Client: The target is a putative AraC family transcriptional regulator from an unclassified Dietzia: MTSARPTTPDRHRRDRQRMQQHLRENLSDSSLSVAASSAALFMSVRYVQKVFAQAGTTPMAWLVDCRIGEARRLLGETSLPIGEVARMVGYRDTAQFSRSFKSRTGCSPSAFRGGRSTSIS

The starting nanobody, numbered sequentially along its chain, is: QVKLEESGGGLVQAGGSLRLSCAASGRTFDIDDMGWFRQTPGKERELVAAIALGSGSAHYADSVKGRFTISRDNAKSTVYLQMNSLKPEDTAVYYCAASDDDSGEIYWGPGTQVTVSS

A model of the two together, with the target as the first chain:
């Protein structure tokens, strides 16, 4: 019996998942960058962009999705101020957070919290 | 395929210095990053330092920042690890690594022993 070695698609999927986990674990760090994250995992930036593109996204777009997902949770489950939610999900600038949130969800953070889930889709 | 050959390991007193070298040969076209990992028995291999061959940007593990310096000589397809202020906890087998940015494959050298005596 010979052991099978990973195929290139299996390696790419595993490496993408390793980067995704790293980004998720560090999402609150406002200085997080693709370059620093790639270096920490011993992957080139070019390679990281390639394996995320194979999944139809980019590392930064995926990170923003993670941050906004966590922000939705915090907005729905807590009464934390909008600025504090922004900082907890890795934004230094509350205005930038609000623009990113609206871009992904269709409404501002305050409207999301105040608009109740019945009107948001 | 890429072949990596390390040199420069050995025995050194605590506080001392060593310089590791790693020469790459073979099909190096798609190698974007090179670096150094280290391993002690019973533990996983850990990244020590990495350098992007195109830009020269370097990354270091927290445990070695300020003491170790990675550098490259692209004309010789070689990277170096200058290890200063060595501590007994730096004792490990040091492996050169190179990453292929097309396949994601990592090529490894055979390793060189670094032993830091107190």
């Amino acid at each position: 019996m010979t052991s099978a070695r990973p195929t290139t698609p299996d390696r790419h999927r595993r490496d993408r998942q390793r980067m995704q986990q790293h980004l998720r674990e560090n999402l609150s760090d406002s200085s997080l960058s693709v370059a620093a994250s790639s270096a920490a995992l011993f992957m080139s930036v070019r390679y990281v962009q390639k394996v995320f593109a194979q999944a139809g996204t980019t590392p930064m777009a995926w990170l923003v999705d993670c941050r906004i997902g966590e922000a939705r949770r915090l907005l729905g489950e807590t009464s934390l101020p909008i600025g504090e939610v922004a900082r907890m999900v890795g934004y230094r600038d509350t205005a930038q957070f609000s623009r990113s949130f609206k871009s992904r969800t269709g409404c501002s953070p305050s409207a999301f919290r105040g608009g109740r889930s019945t009107s948001i889709s | 395929q890429v072949k990596l050959e390390e040199s420069g390991g050995g025995l050194v007193q605590a506080g001392g210095s060593l310089r590791l070298s790693c020469a790459a040969s073979g099909r190096t076209f798609d190698i974007d990053d090179m670096g150094w990992f280290r391993q002690t028995p019973g533990k996983e291999r850990e990244l020590v330092a990495a350098i992007a061959l195109g830009s020269g940007s370097a990354h270091y593990a927290d445990s070695v920042k300020g003491r170790f310096t990675i550098s490259r000589d692209n004309a010789k397809s070689t990277v170096y690890l200058q290890m200063n202020s060595l501590k007994p906890e730096d004792t490990a087998v040091y492996y050169c690594a190179a990453s292929d940015d097309d396949s994601g494959e990592i090529y490894w050298g055979p390793g060189t022993q670094v032993t830091v005596s107190s």

Consultant: Every structure and outcome here is a computational prediction, and none comes from an assay.

Client: The first round is S99V, in the binder's CDR3, where serine rests against target F42. True or false: binding changes very little.

Consultant: False; predicted binding deteriorates. No reliable pose emerges, so I can only guess that branched valine fits poorly here.

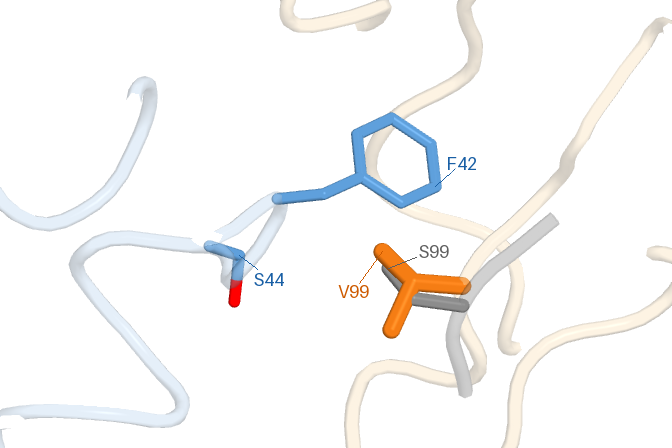
S99V beside target F42 and S44, with the old side chain gray, the new one orange and target residues blue. The close-ups each come from a single predicted structure, whose polar contacts are dashed; the text counts only contacts that most of the models share.

Client: In CDR2, H59 lies against target A39 and A40. Which binds more strongly, H59N or the starting design?

Consultant: The starting design, by prediction. The variant's pose is uncertain, leaving no contacts to explain why.

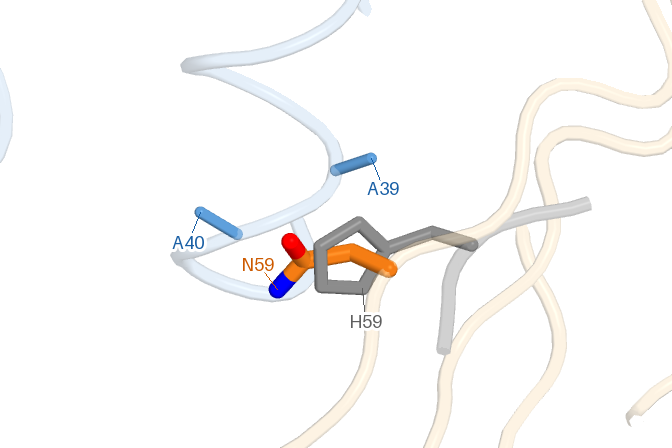
H59N beside target A39 and A40.

Client: D33 in CDR1 touches target F42 and S44. With D33I, is binding predicted to drop?

Consultant: No, it's predicted to rise sharply. Isoleucine keeps both contacts and adds target M43, while binder L47 reaches F42. A hydrocarbon probably suits this greasy patch better than a charge that must shed water. D33I carries forward.

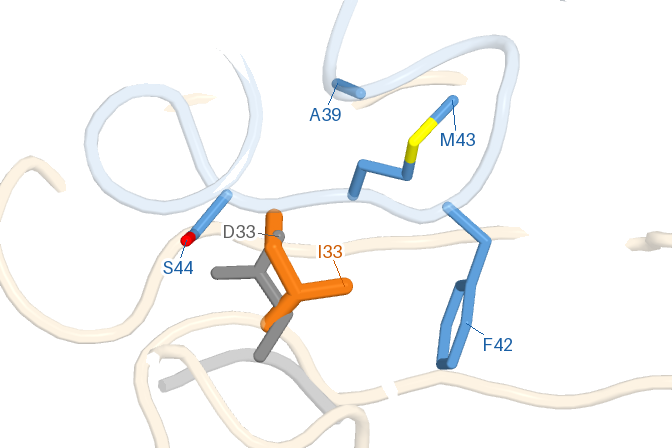
D33I with target A39, F42, M43 and S44.

Client: A97 in CDR3 also meets target F42. Is A97G better, worse or equivalent?

Consultant: Equivalent in the prediction. Glycine only grazes the ring, so alanine's methyl group seems to contribute little. A97 stays.

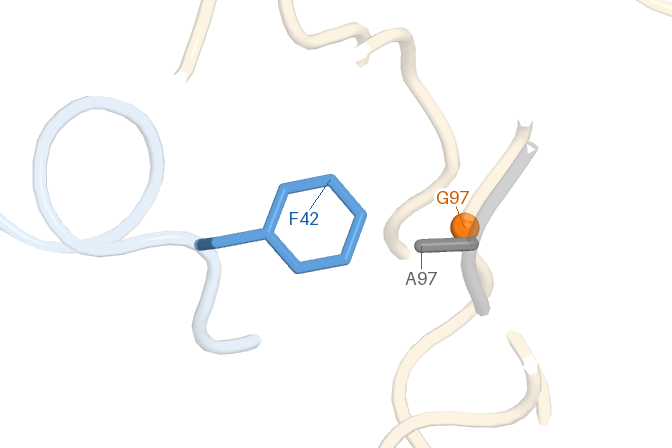
A97G beside target F42.

Client: Back to H59, over target A39 and A40. True or false: H59S would favor binding.

Consultant: False; predicted binding is unaffected. Serine touches both alanines, suggesting the histidine ring is dispensable. We keep H59.

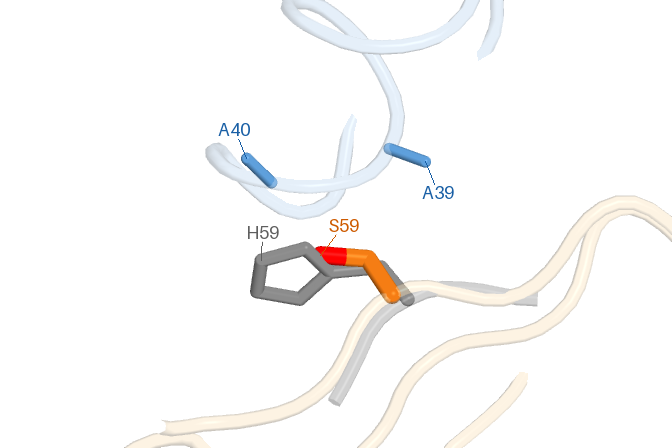
H59S beside target A39 and A40.

Client: G104 in CDR3 just brushes target R11 and Y47. Is binding lost with G104N?

Consultant: No, a gain is predicted. Asparagine settles against target M43 and Y47 and hydrogen-bonds to the S44 backbone, likely anchoring the loop as glycine cannot. Binder D32 also gains hydrogen bonds, though D101 and S103 lose some. G104N joins D33I.

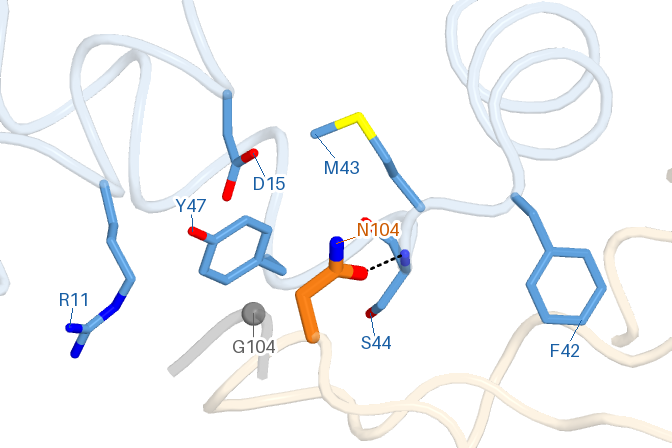
G104N with target R11, D15, F42, M43, S44 and Y47.

Client: A50 in CDR2 contacts target A39 and F42. True or false: against the best design so far, A50V changes binding very little.

Consultant: False; predicted binding deteriorates badly. Valine keeps F42 but loses A39, and binder D32 loses its backbone bonds to target V45 and R46. The extra bulk may shift the whole fit.

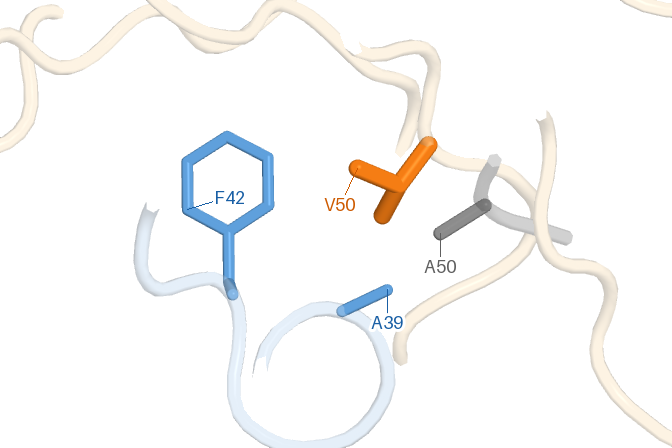
A50V beside target A39 and F42.

Client: D32 in CDR1 touches target S44 and V45, hydrogen-bonding to S44 and the backbone of V45 and R46. How does D32E rank against the best design so far?

Consultant: The variant appears weaker. Glutamate still touches S44 but makes none of those bonds. Its charge is the same, so the extra carbon probably carries the carboxylate out of position.

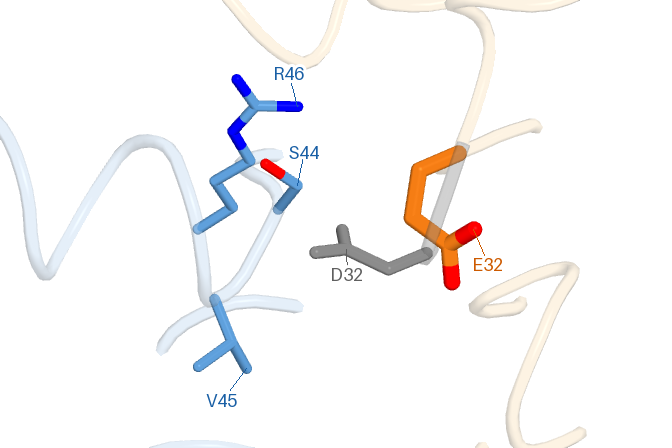
D32E with target S44, V45 and R46.

Client: N104 sits against target M43 and Y47 and bonds to the S44 backbone. Assume N104L is introduced: does predicted binding drop?

Consultant: Yes, it's predicted to drop. Leucine trades those contacts for target R11. It resembles asparagine in size but cannot hydrogen-bond through its side chain, which suggests the amide matters.

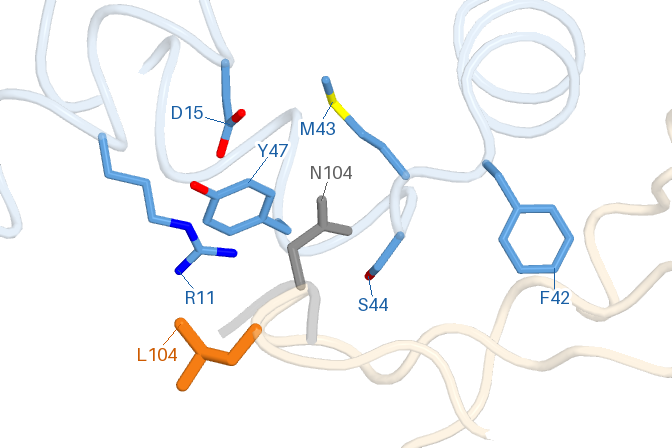
N104L with target R11, D15, F42, M43, S44 and Y47.

Client: Evaluate H59L, again replacing the histidine on target A39 and A40: better, worse or equivalent?

Consultant: A far worse binder, as modelled. Leucine touches both alanines and adds target A36, but binder D32 loses its bonds to target S44 and V45. The local gain may come at the cost of alignment elsewhere.

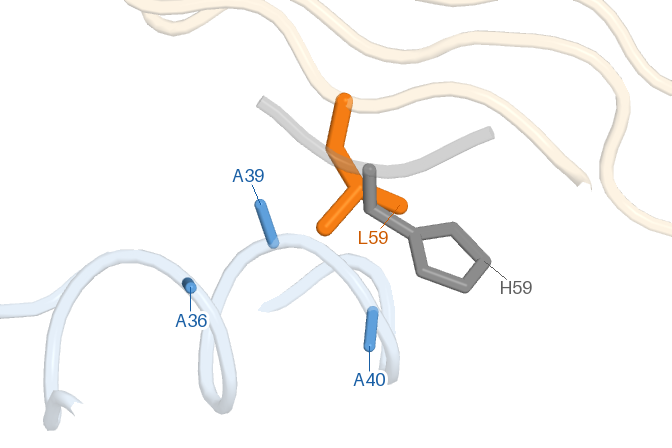
H59L with target A36, A39 and A40.

Client: S57 in CDR2 rests on target A35 and A36. True or false: S57F would favor binding.

Consultant: False; it's predicted to disfavor binding. The ring additionally reaches target A39, yet D32 again loses its S44 and V45 bonds. Bulk against this helix possibly tilts the nanobody.

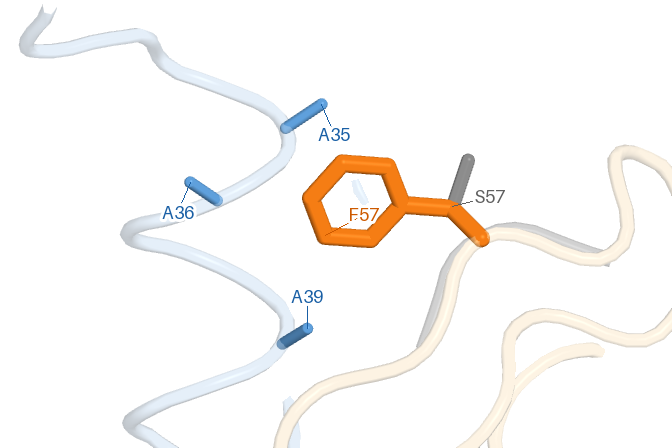
S57F with target A35, A36 and A39, the old binder laid onto the new pose.

Client: D100 in CDR3 makes only glancing contact with target S44. Is binding lost with D100E?

Consultant: No, it's preserved in the prediction. Glutamate is equally peripheral. Binder F29 and D32 pick up contacts with target R46, without evident benefit, so D100 stays.

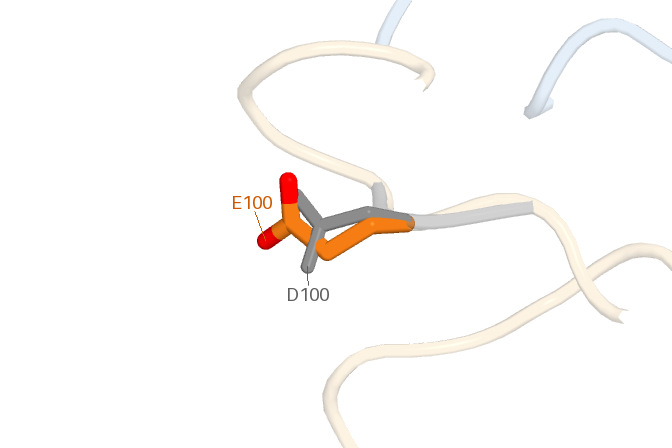
Close-up of D100E, with no target residue near enough to draw.

Client: Next is A97E, at the alanine touching target F42. True or false: binding changes very little.

Consultant: False; predicted binding falls steeply, and no dependable pose emerges. Since glycine is tolerated, the likely trouble is forcing a larger, charged group beside the aromatic ring.

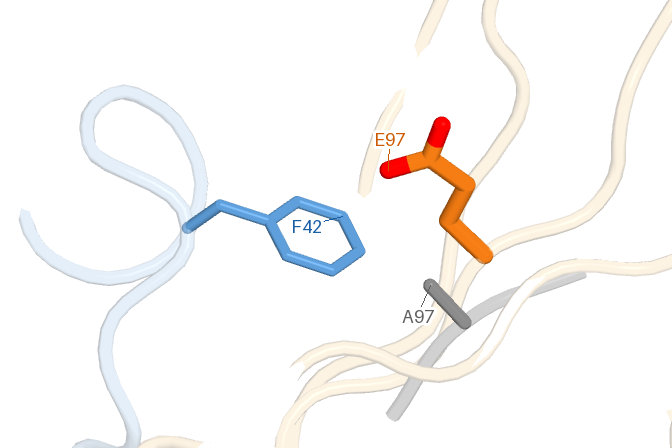
A97E beside target F42.

Client: F29 in CDR1 has no consistent target contact. Which binds more strongly, F29W or the best design so far?

Consultant: Neither; they look equivalent in the model. Tryptophan merely skims target R46, so the larger ring probably has little to grip. F29 stays.

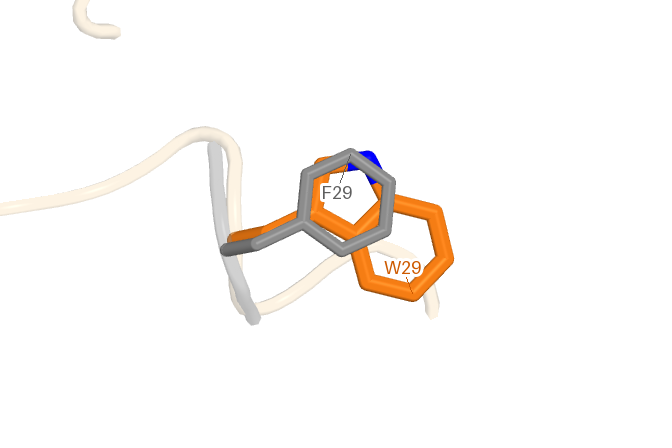
Close-up of F29W, with no target residue near enough to draw.

Client: S99 now touches target F42 and S44 and hydrogen-bonds to the S44 backbone. With S99P, is binding predicted to drop?

Consultant: No, it's predicted to rise. Proline gives up that bond but fits against target F42, M43 and S44. Binder F29 and D32 engage target R46, though they also do so with D100E, to no advantage. Valine fared worse in the starting design, so proline's shape or stiffening of the loop is a likelier cause than greasiness alone. S99P carries forward.

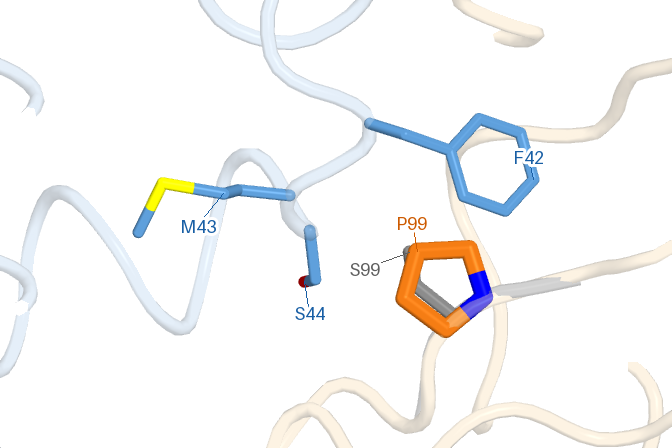
S99P with target F42, M43 and S44.

Client: D32 now adds a salt bridge with target R46 to its hydrogen bonds along S44, V45 and R46. Is D32S better, worse or equivalent?

Consultant: Worse, by prediction. Serine keeps only the V45 backbone bond, and binder D101 loses its own salt bridge to R46. Taken with D32E, this suggests the site needs both aspartate's charge and its length.

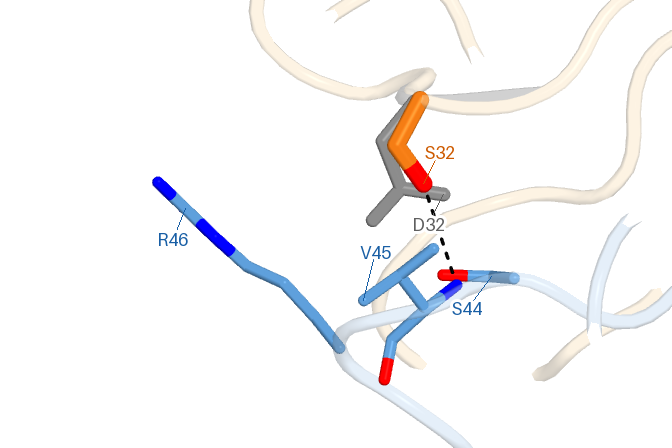
D32S with target S44, V45 and R46.

Client: True or false: H59T, replacing the histidine on target A39 and A40, would favor binding.

Consultant: False; predicted binding is unaffected, and H59 stays. Threonine keeps both contacts, as serine does. Asparagine and leucine, the two that fare worse, share a branched shape that may fit badly, but neither size nor polarity alone explains the series.

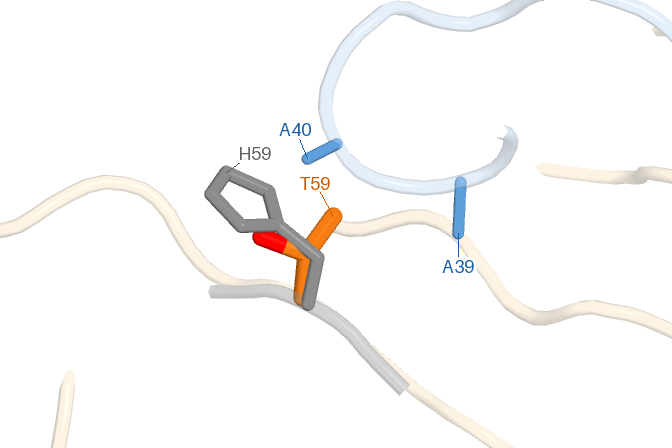
H59T beside target A39 and A40.

Client: I33 now nestles among target S38, A39, F42, S44 and V45. Is binding lost with I33E?

Consultant: Yes, predicted binding declines. Glutamate keeps only A39 and F42, while binder A52 and S57 lose contact with target A35 and A36, respectively. As with the original aspartate, a charge seems ill suited to this largely nonpolar hollow.

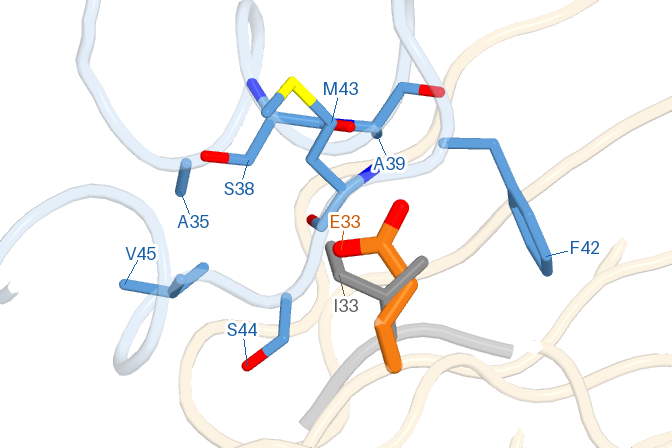
I33E with target A35, S38, A39, F42, M43, S44 and V45.

Client: D30 in CDR1 only brushes target R46. True or false: D30E changes binding very little.

Consultant: True, as predicted. Glutamate also just grazes R46, so the added length apparently buys nothing. D30 stays.

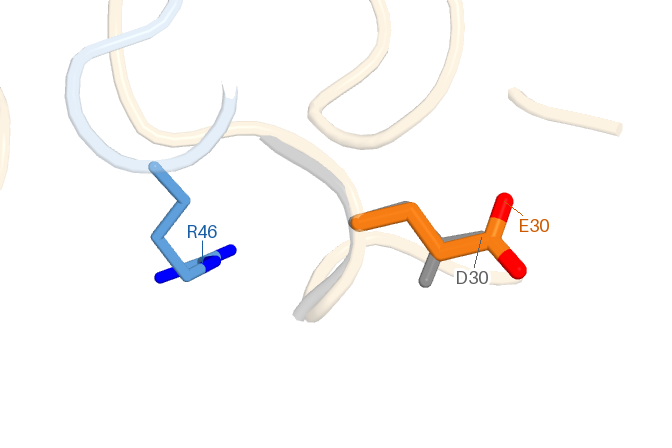
D30E beside target R46.

Client: Which design is best overall?

Consultant: The one carrying D33I/S99P/G104N, which has a confidently modelled interface and is predicted to bind far better than the start: QVKLEESGGGLVQAGGSLRLSCAASGRTFDIDIMGWFRQTPGKERELVAAIALGSGSAHYADSVKGRFTISRDNAKSTVYLQMNSLKPEDTAVYYCAAPDDDSNEIYWGPGTQVTVSS

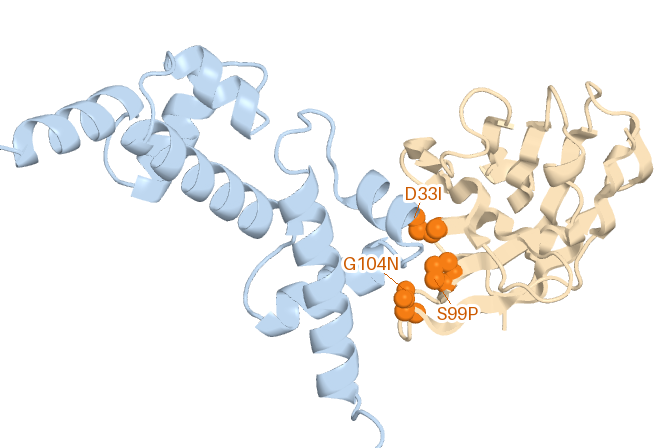
The final complex, target pale blue and binder pale orange, with side chains that differ from the start as orange spheres.

Client: What does this target want from a binder?

Consultant: The predictions favor a snug, nonpolar enclosure for target F42, formed by binder I33, F37, L47, A50, A97, P99 and I106. Within it, they favor isoleucine at 33, proline at 99, and small side chains at 50 and 97.

Alongside, they favor precisely placed polar groups: binder D32 bonding along target S44 to R46, and N104 reaching the S44 backbone. Binder D101 and D102 form salt bridges with target R46 and K50, respectively, though neither is tested by mutation.

Against the target's alanine-rich helix, serine is preferred to phenylalanine at binder position 57, and histidine, serine or threonine serves at 59. Binder positions 29, 30 and 100 tolerate conservative swaps. The predictions argue against acids at 33 or 97, bulk at 50 or 57, leucine or asparagine at 59, leucine at 104, and any added contact that costs D32 its hydrogen bonds.